# A minibinder against the proline loop of GrlR

A proline in a surface loop marked the site on GrlR, the negative regulator of the type III secretion system in Enterobacterales. Around it sat an 83-residue minibinder, which was varied one design at a time, each made from and compared with the incumbent, the best design so far. Every structure here, like every gain, loss or neutral result, was computed rather than measured.

Target sequence: MKNGLYAVNFRSNNQDYGSGIVSVNNDAVNGGDFGFYYQGKFSGNQIKLSVRQFNSNAQSVFGPLNNFHLILSISDEGNNGYLLEGHVAENASFRLQVTAKKVADLTC

Starting binder: SLNPSKKEILRAVFRYLKENKRYRPLYDFFRKDADDDDFEVTVTQKIKDGKEVVDVEVLRKQLEASMRLIVEEEDGEFKAYAN

Here is the predicted structure of the unmutated complex.
């Protein structure tokens, strides 16, 4: 995934959805939204992303699950866009799609 | 004041997950091959809509994953639901 600041939109298999912002710098991903922050590092085209709640009034796209990991695979969609697809680690029943669009270069 | 035990919390939480079809996969993810000692439970007492409740965080230690739910008392039993 190219370096940049990305707007992300995500949808679970139960039709819940959310949005956030991430930075990508040399395969390191750091980001968040109103209630959660996410961190991970790509290994090839796959990332294990930690998702952690910091706002106890927020729910994830998986309901009461508030701290967990995702396994996501990335594909290049062109036009500075990416699709990530995967699931909660160790439970593929909790699936997620993420669209990512680059919105700025990093200032570092 | 509302002071459920760890056992009462886990029973209420996992009953809710098992009985709610949407969250059945969470029940399987957290409960499979587990006993009560596999969990850490953090309790915060709150007032929600004028009623005493507890906000519970249930961590399964080896998975490094947790859930947050509300537990309240209804008809002498503890019952859980998603916030």
């Amino acid at each position: 995934m190219k370096n940049g600041l990305y707007a992300v939109n995500f949808r679970s298999n139960n039709q819940d959805y959310g949005s956030g912002i991430v930075s990508v710098n040399n395969d390191a991903v750091n980001g968040g939204d109103f209630g959660f922050y996410y961190q991970g590092k790509f290994s090839g085209n796959q990332i294990k992303l930690s998702v952690r709640q910091f706002n106890s009034n927020a729910q994830s796209v998986f309901g009461p699950l508030n701290n967990f990991h995702l396994i996501l695979s990335i594909s290049d969609e062109g036009n500075n866009g990416y699709l990530l697809e995967g699931h909660v680690a160790e439970n593929a029943s909790f699936r997620l799609q993420v669209t990512a669009k680059k919105v700025a270069d990093l200032t570092c | 004041s509302l002071n459920p035990s760890k056992k009462e919390i886990l029973r209420a939480v996992f009953r809710y997950l098992k009985e709610n079809k949407r969250y059945r996969p969470l029940y399987d993810f957290f409960r499979k091959d587990a006993d009560d000692d596999d969990f850490e439970v953090t309790v915060t007492q709150k007032i929600k809509d004028g009623k005493e409740v507890v906000d519970v965080e249930v961590l399964r230690k080896q998975l490094e994953a947790s859930m947050r739910l509300i537990v309240e008392e209804e008809d002498g039993e503890f019952k859980a639901y998603a916030n």

In the starting model, the binder's third strand paired with the target backbone, Ser66 with target Asn66 and Asn67, and Arg68 with the proline, target Pro64. The binder's Tyr23, Leu26, Met67 and Leu69 gathered around that ring, while its second helix reached the target loop running from Glu90 to Phe94. All substitutions below are in the binder.

## Around the proline and the paired strand

The predicted binding call for p.Tyr23Arg/p.Glu57His/p.Ala82Leu was essentially no change. Arg23 kept the tyrosine's contact with target Pro64 but not Gly63, while Leu82 lay against both, where alanine had hardly reached. His57 retained the hydrogen bond to target Asn66 but not Asn67, and the second helix lost packing on target Asn91 and Phe94. Gains and losses may have cancelled, and the starting binder stayed.

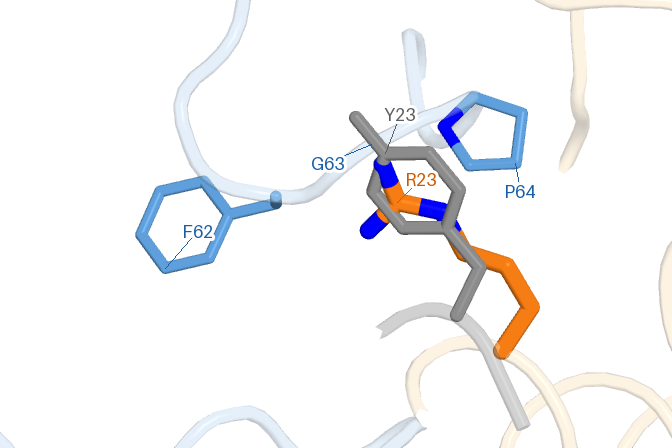
Binder p.Tyr23Arg beside target Phe62, Gly63 and Pro64, with the old side chain gray, the new one orange and target residues blue. Dashes in these pictures mark polar contacts in a single prediction; the discussion ignores those that don't recur across predictions.

The binder was changed by p.Tyr23Ile/p.Glu64Leu, and a severe impairment of predicted binding followed. Tyr23 had covered target Gly63 and Pro64, whereas Glu64 had only grazed target Asn67 and His69. A branched isoleucine may fit a proline less well than a flat ring does, but the variant could not be placed reliably, so its contacts were unknown.

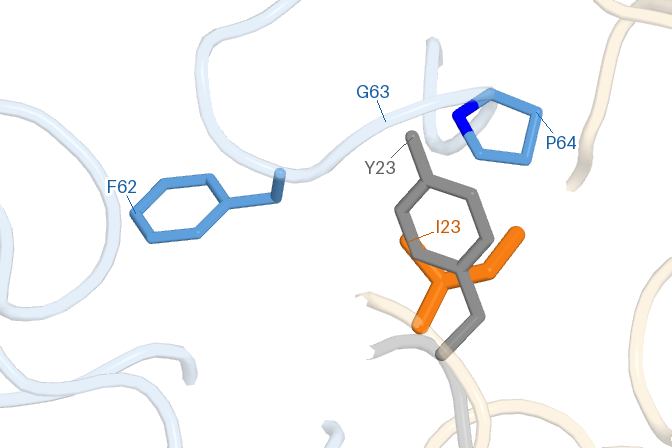
Binder p.Tyr23Ile beside target Phe62, Gly63 and Pro64.

With p.Phe29Val/p.Leu69Ala, the binder was expected to bind far worse. Phe29 had rested on target Glu90 and Asn91, and Leu69 on target Pro64. No dependable complex emerged, perhaps because shortening both side chains removed support from two target loops at once.

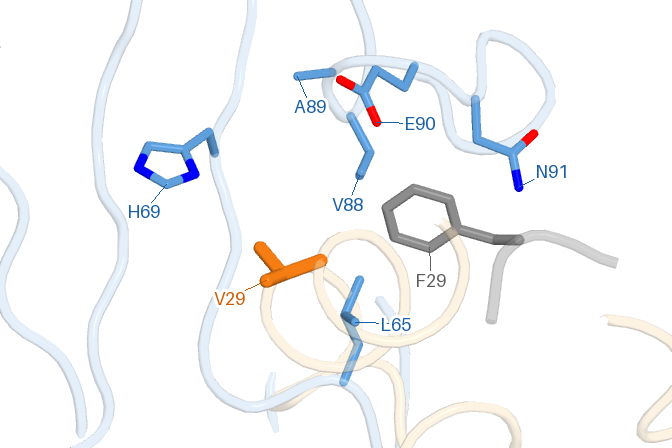
Binder p.Phe29Val near target Leu65, Glu90 and Asn91, with the variant overlaid on the earlier pose.

For p.Leu26Phe/p.Ala65Thr/p.Ser66His, the computed call was a large loss. Leu26 had nestled against target Pro64, Leu65 and Phe94, Ser66 had hydrogen-bonded to target Asn66 and Asn67, and Ala65 had just brushed the latter. All three replacements were bulkier, which suggests crowding, though there was no trustworthy model in which to check.

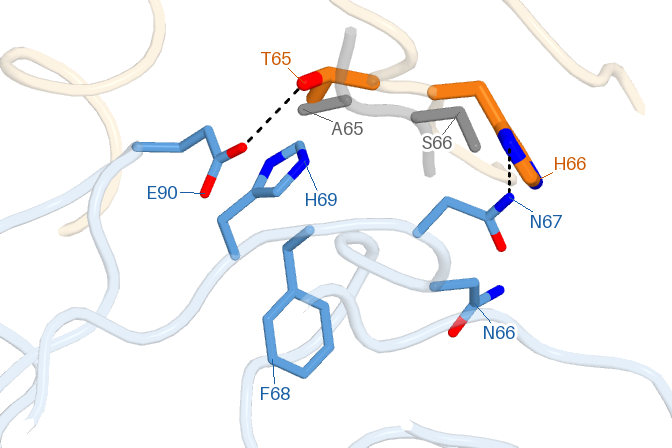
Binder p.Ser66His and p.Ala65Thr near target Asn66, Asn67 and Glu90.

After p.Tyr23Arg/p.Ala65Glu, predicted binding fell sharply, and the binder's placement became uncertain. Arg23 had been tolerated in the first design, so suspicion fell on Glu65, which put a negative charge in the neighborhood of target Glu90. The arginine had different companions before, however, and could not be cleared.

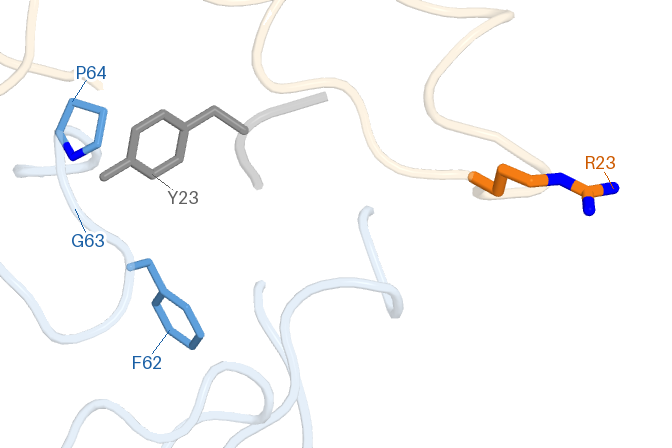
Binder p.Tyr23Arg near target Phe62, Gly63 and Pro64, with the variant overlaid on the earlier pose.

The pair p.Ser66Leu/p.Ala82Thr left modelled binding about the same, and was not kept. Leu66 gave up the serine's side-chain hydrogen bonds but leaned on target Asn67 and preserved the backbone pairing. Thr82 reached target Pro64, while the second helix lost its contacts with target Phe94. The serine hydroxyl therefore seemed dispensable, at least in this combination.

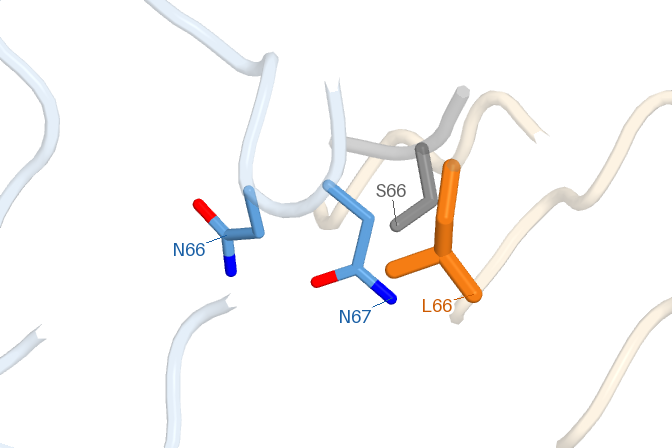
Binder p.Ser66Leu beside target Asn66 and Asn67.

The prediction for p.Leu17Lys/p.Phe29Asn/p.Leu63Ser was a heavy loss. The two leucines had made only glancing target contacts, whereas Phe29 had lain against target Glu90 and Asn91. Making three hydrophobic residues polar could have weakened the interface or the binder's own fold, and without a credible complex these could not be distinguished.

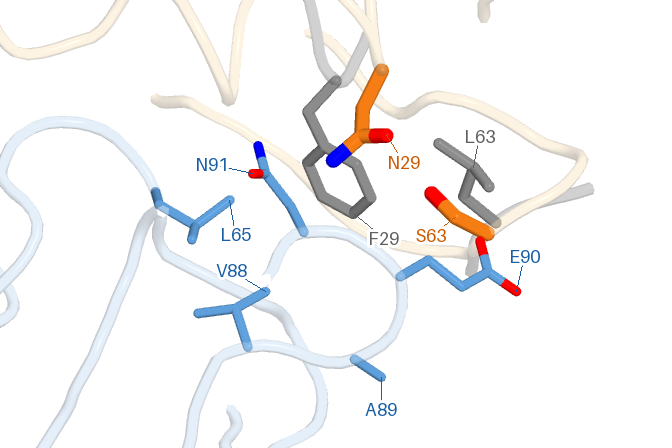
Binder p.Phe29Asn and p.Leu63Ser near target Leu65, Glu90 and Asn91, overlaid on the earlier pose.

Introducing p.Phe29Leu/p.Met67Arg/p.Asn83Ser greatly impaired computed binding, again leaving no reliable arrangement. Met67 had covered target Pro64 and Leu65, a nonpolar patch that would offer little to a charged arginine. That was a plausible cause, but Phe29 and Asn83, whose backbone bond involved target Gln59, changed too.

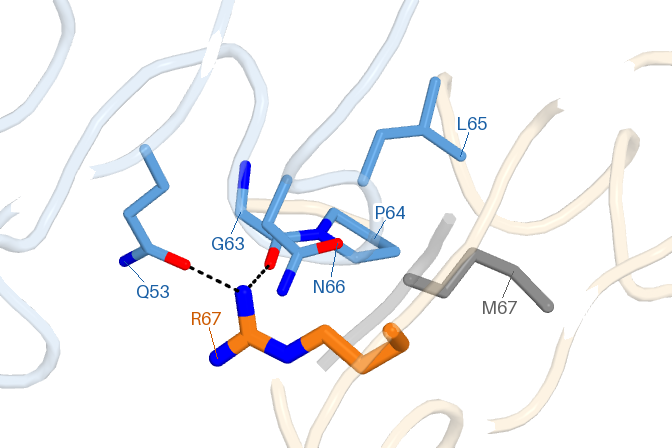
Binder p.Met67Arg near target Pro64, Leu65 and Asn66.

## The target loop from Glu90 to Phe94

With p.Pro25Leu/p.Phe39Tyr, the binder was predicted to bind far better, and this design became the incumbent. Pro25 had touched target Phe94; Leu25 instead spread along target Asn91, Ala92 and Ser93. Binder Tyr23 took over the Phe94 contact from Leu26, which gained target Asn91 as Phe29 lost it, and Glu57 released target Asn67. Tyr39 had no consistent target contact, so the longer reach of leucine was the likelier explanation, although the two were never separated.

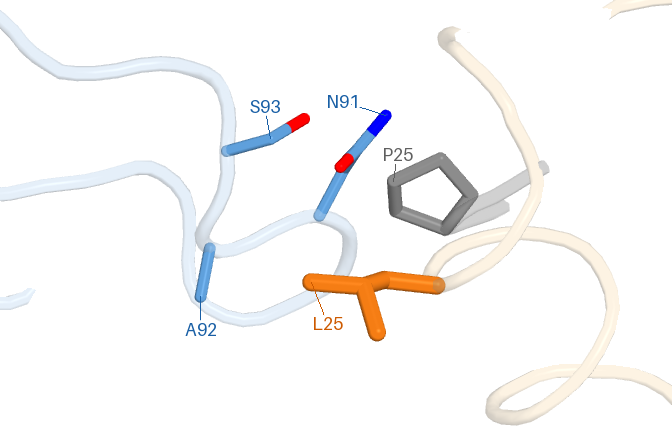
Binder p.Pro25Leu against target Asn91, Ala92 and Ser93, with the old binder overlaid on the new pose.

The computed call for p.Ala65Ser was a gain, and it was carried forward. In the incumbent, Ala65 already sat against target Glu90. Serine kept that packing and added a hydrogen bond to the same residue. Because the substitution came alone, the credit was its own, and a small hydroxyl donor beside an acidic side chain offered a natural explanation.

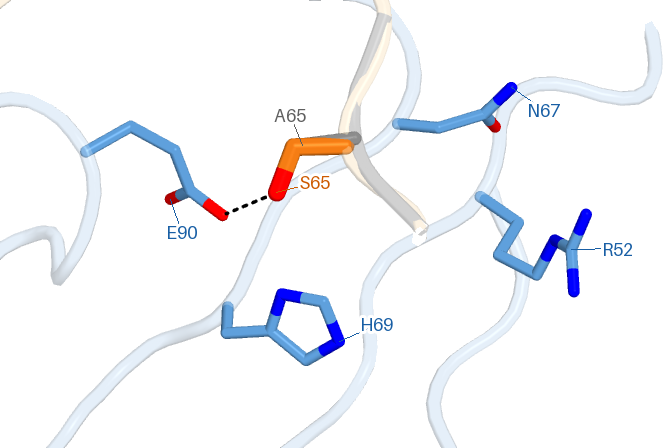
Binder p.Ala65Ser near target Asn67, His69 and Glu90.

The incumbent was changed by p.Leu17Tyr/p.Leu26Thr/p.Leu69Met, and predicted binding dropped steeply. Leu26 had bridged the two target loops, touching Pro64 and Leu65 on one and Glu90 and Asn91 on the other. A shorter, polar threonine probably could not do so, but the other substitutions also bordered target Pro64, and the complex was too uncertain to inspect.

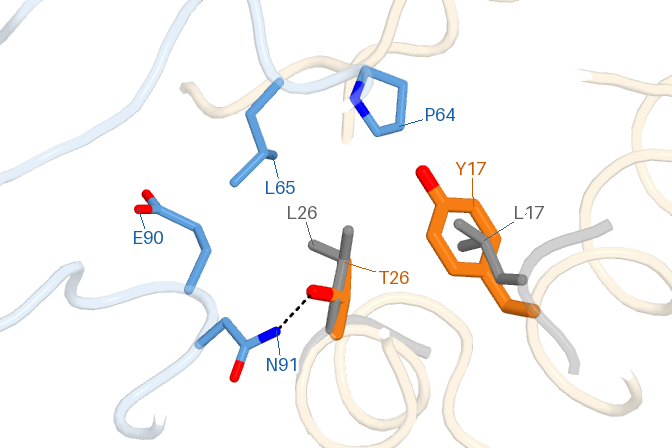
Binder p.Leu26Thr and p.Leu17Tyr near target Pro64, Leu65, Glu90 and Asn91.

The combination p.Leu63Asp/p.Glu64Gln/p.Ser66Val made modelled binding far worse. Asp63 brought a negative charge close to target Glu90, while Gln64 remained marginal. Val66 kept the strand pairing without the serine's side-chain bonds, and binder Glu57 and Met67 both lost hydrogen bonds to target Asn66. Repulsion and a thinner polar network may each have contributed.

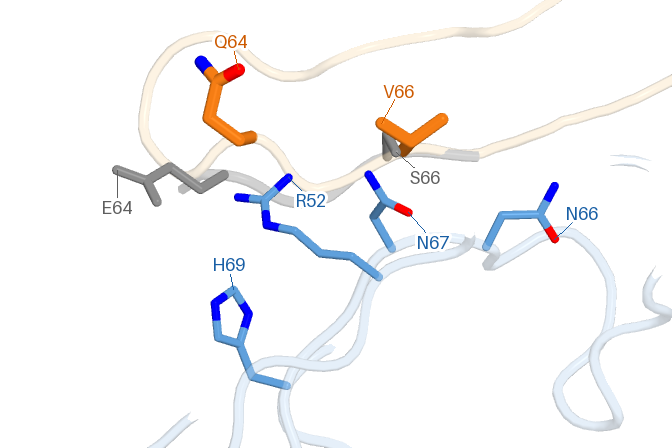
Binder p.Ser66Val and p.Glu64Gln near target Arg52, Asn66, Asn67 and His69.

For p.Leu25Gly/p.Phe29Leu/p.Ser65Ala, the predicted call was a large loss. Gly25 made a backbone hydrogen bond to target Asn91 but had no side chain to cover the loop, and Ala65 surrendered the bond to target Glu90. Leu29 still packed on that loop, and binder Arg22 exchanged its bond to target Asn91 for a salt bridge with target Asp16. Removing two recently acquired features probably outweighed these new contacts.

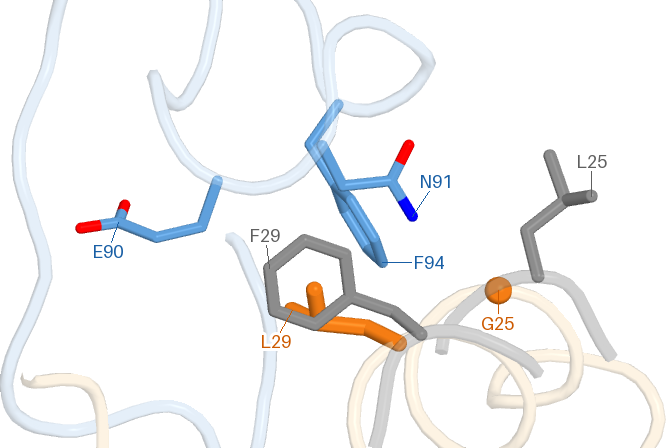
Binder p.Leu25Gly and p.Phe29Leu near target Glu90, Asn91 and Phe94, with the old binder overlaid on the new pose.

Following p.Arg22Gln/p.Phe30Val/p.Asn83His, computed binding was severely impaired. Gln22 lacked the arginine's backbone bond to target Asn91, and His83 merely rested on target Gln59 instead of bonding to it. Val30 no longer reached target Leu65, and binder Leu26 came away from target Pro64 and Leu65 as well, suggesting that the hydrophobic center had loosened.

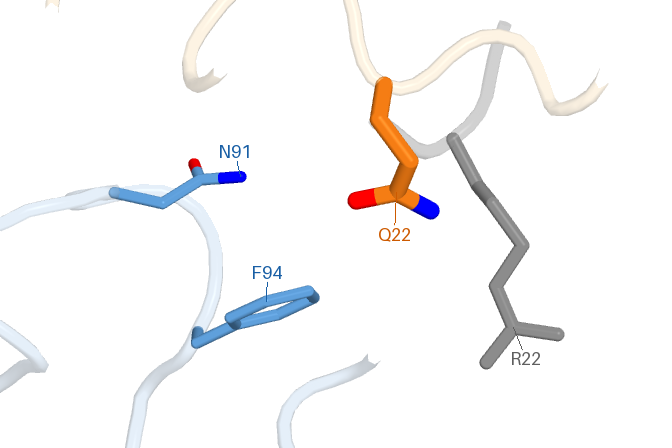
Binder p.Arg22Gln near target Asn91 and Phe94, with the old binder overlaid on the new pose.

With p.Arg22Phe/p.Leu25Thr/p.Arg68Val, the binder was expected to bind worse. Phe22 lost the backbone bond to target Asn91, and Thr25 reached only that residue of the three that leucine had covered. Val68 held the backbone pairing with target Pro64 but forfeited the arginine's hydrogen bond to target Gln53 and its contact with target Ser56. Any of these could have contributed.

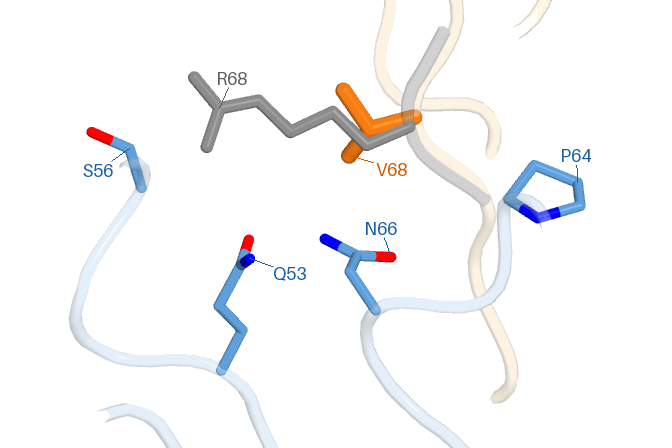
Binder p.Arg68Val near target Gln53, Ser56, Pro64 and Asn66.

## The charged rim and the second helix

The predicted call for p.Glu19Asp/p.Glu64Asp was no real change, so the incumbent stood. Binder position 19 had no lasting target contact in either form. Asp64 formed a salt bridge with target Arg52, where glutamate had only skimmed target Asn67 and His69. Such a bridge can yield little net benefit, possibly because both charges are already well served by water.

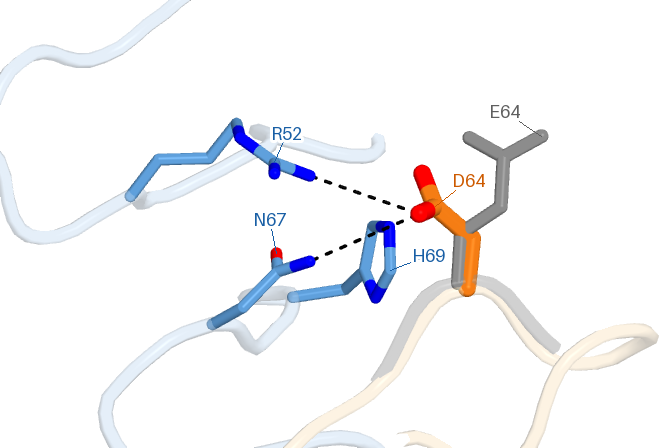
Binder p.Glu64Asp near target Arg52, Asn67 and His69.

The binder was changed by p.Phe29Arg/p.Arg60His/p.Glu64Asp, and predicted binding improved, so all three were carried forward. Asp64 again paired with target Arg52, while His60, like the arginine before it, made no stable contact. Arg29 gave up packing on target Ala89 and Glu90 and only just reached the latter. Its positive charge might have suited that acidic neighbor, but since the same salt bridge had appeared in a neutral design, the contacts did not fully explain the gain.

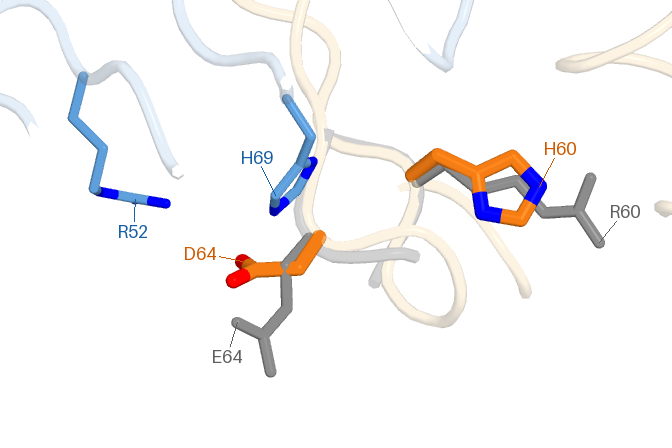
Binder p.Glu64Asp and p.Arg60His with target Arg52 and His69.

The set p.Leu2Ile/p.Leu26Met/p.Ser65Met made computed binding far worse. Of the leucine's contacts on both loops, Met26 kept only target Leu65. Met65 touched target Leu65 and Glu90 without the serine's hydrogen bond, and binder Leu25 slipped off target Ala92 and Ser93. Position 2 stayed out of the interface, leaving the methionines as the probable cause.

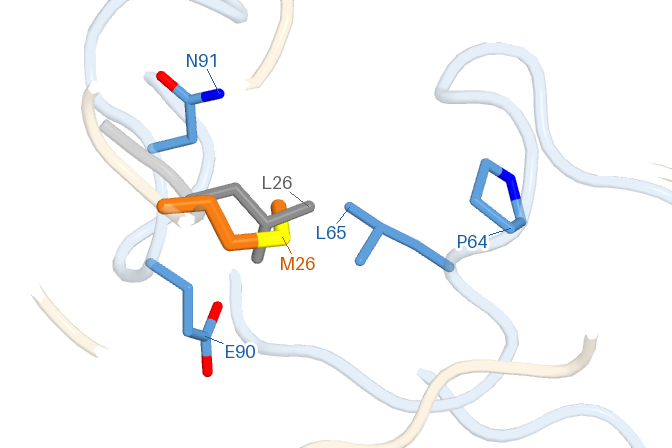
Binder p.Leu26Met near target Pro64, Leu65, Glu90 and Asn91.

For p.Arg29Met alone, the predicted call was a large loss. Methionine touched more than arginine had, packing against target Leu65, Glu90, Asn91 and Phe94. Yet binder Arg22 lost its bond to target Asn91, and Tyr23 lost target Gly63 and Phe94. The new packing may have displaced more useful contacts; loss of charge alone seemed insufficient, since uncharged phenylalanine had served in earlier incumbents.

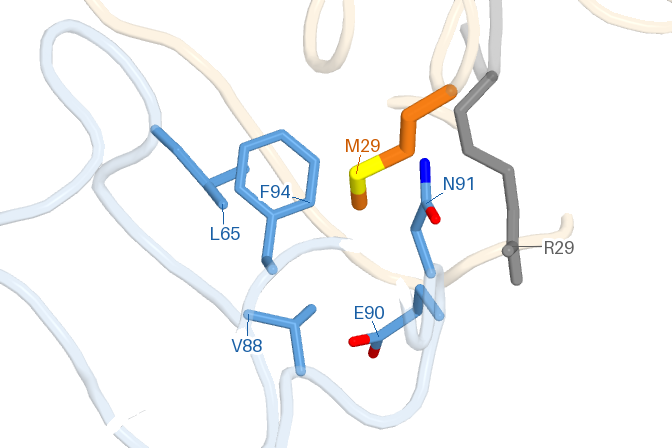
Binder p.Arg29Met near target Leu65, Glu90, Asn91 and Phe94, with the old binder overlaid on the new pose.

## The whole interface

The best design carried p.Pro25Leu/p.Phe29Arg/p.Phe39Tyr/p.Arg60His/p.Glu64Asp/p.Ala65Ser. Its interface was modelled with confidence, and it was predicted to bind far better than the start.

Final binder: SLNPSKKEILRAVFRYLKENKRYRLLYDRFRKDADDDDYEVTVTQKIKDGKEVVDVEVLHKQLDSSMRLIVEEEDGEFKAYAN

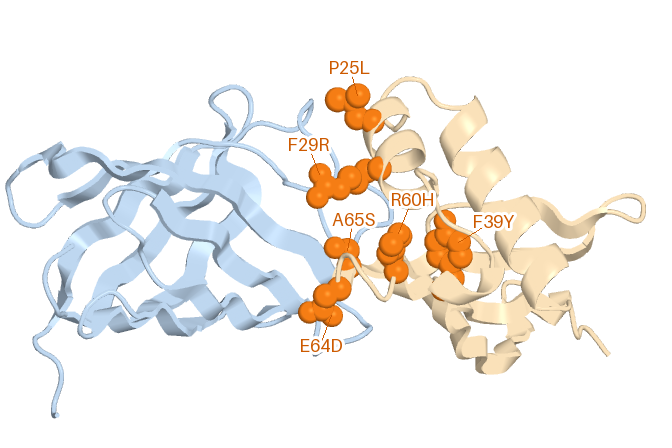
The final complex, with the target pale blue, the binder pale orange and side chains that differ from the start as orange spheres.

The predictions favored a binder that paired its third strand with the target backbone and enclosed target Pro64 with an aromatic Tyr23 and nonpolar Leu26, Met67 and Leu69. Binder position 66 allowed some freedom of side chain, while the long, polar Arg68 also reached target Gln53. On the neighboring target loop, they favored leucine at binder position 25, leucine at 26 to bridge both loops, and a small hydrogen-bond donor at 65 facing target Glu90. Arginine was clearly preferred to methionine at 29, whereas Asp64 opposite target Arg52 was compatible but of unproven value alone.

The changes to avoid, mostly inferred from combined substitutions, were shrinking binder positions 25, 30 or 69, replacing Leu26, putting a charge at 67, and placing acids at 63 or 65 near target Glu90. Additional packing was not favored when it came at the expense of the contacts that held both target loops at once.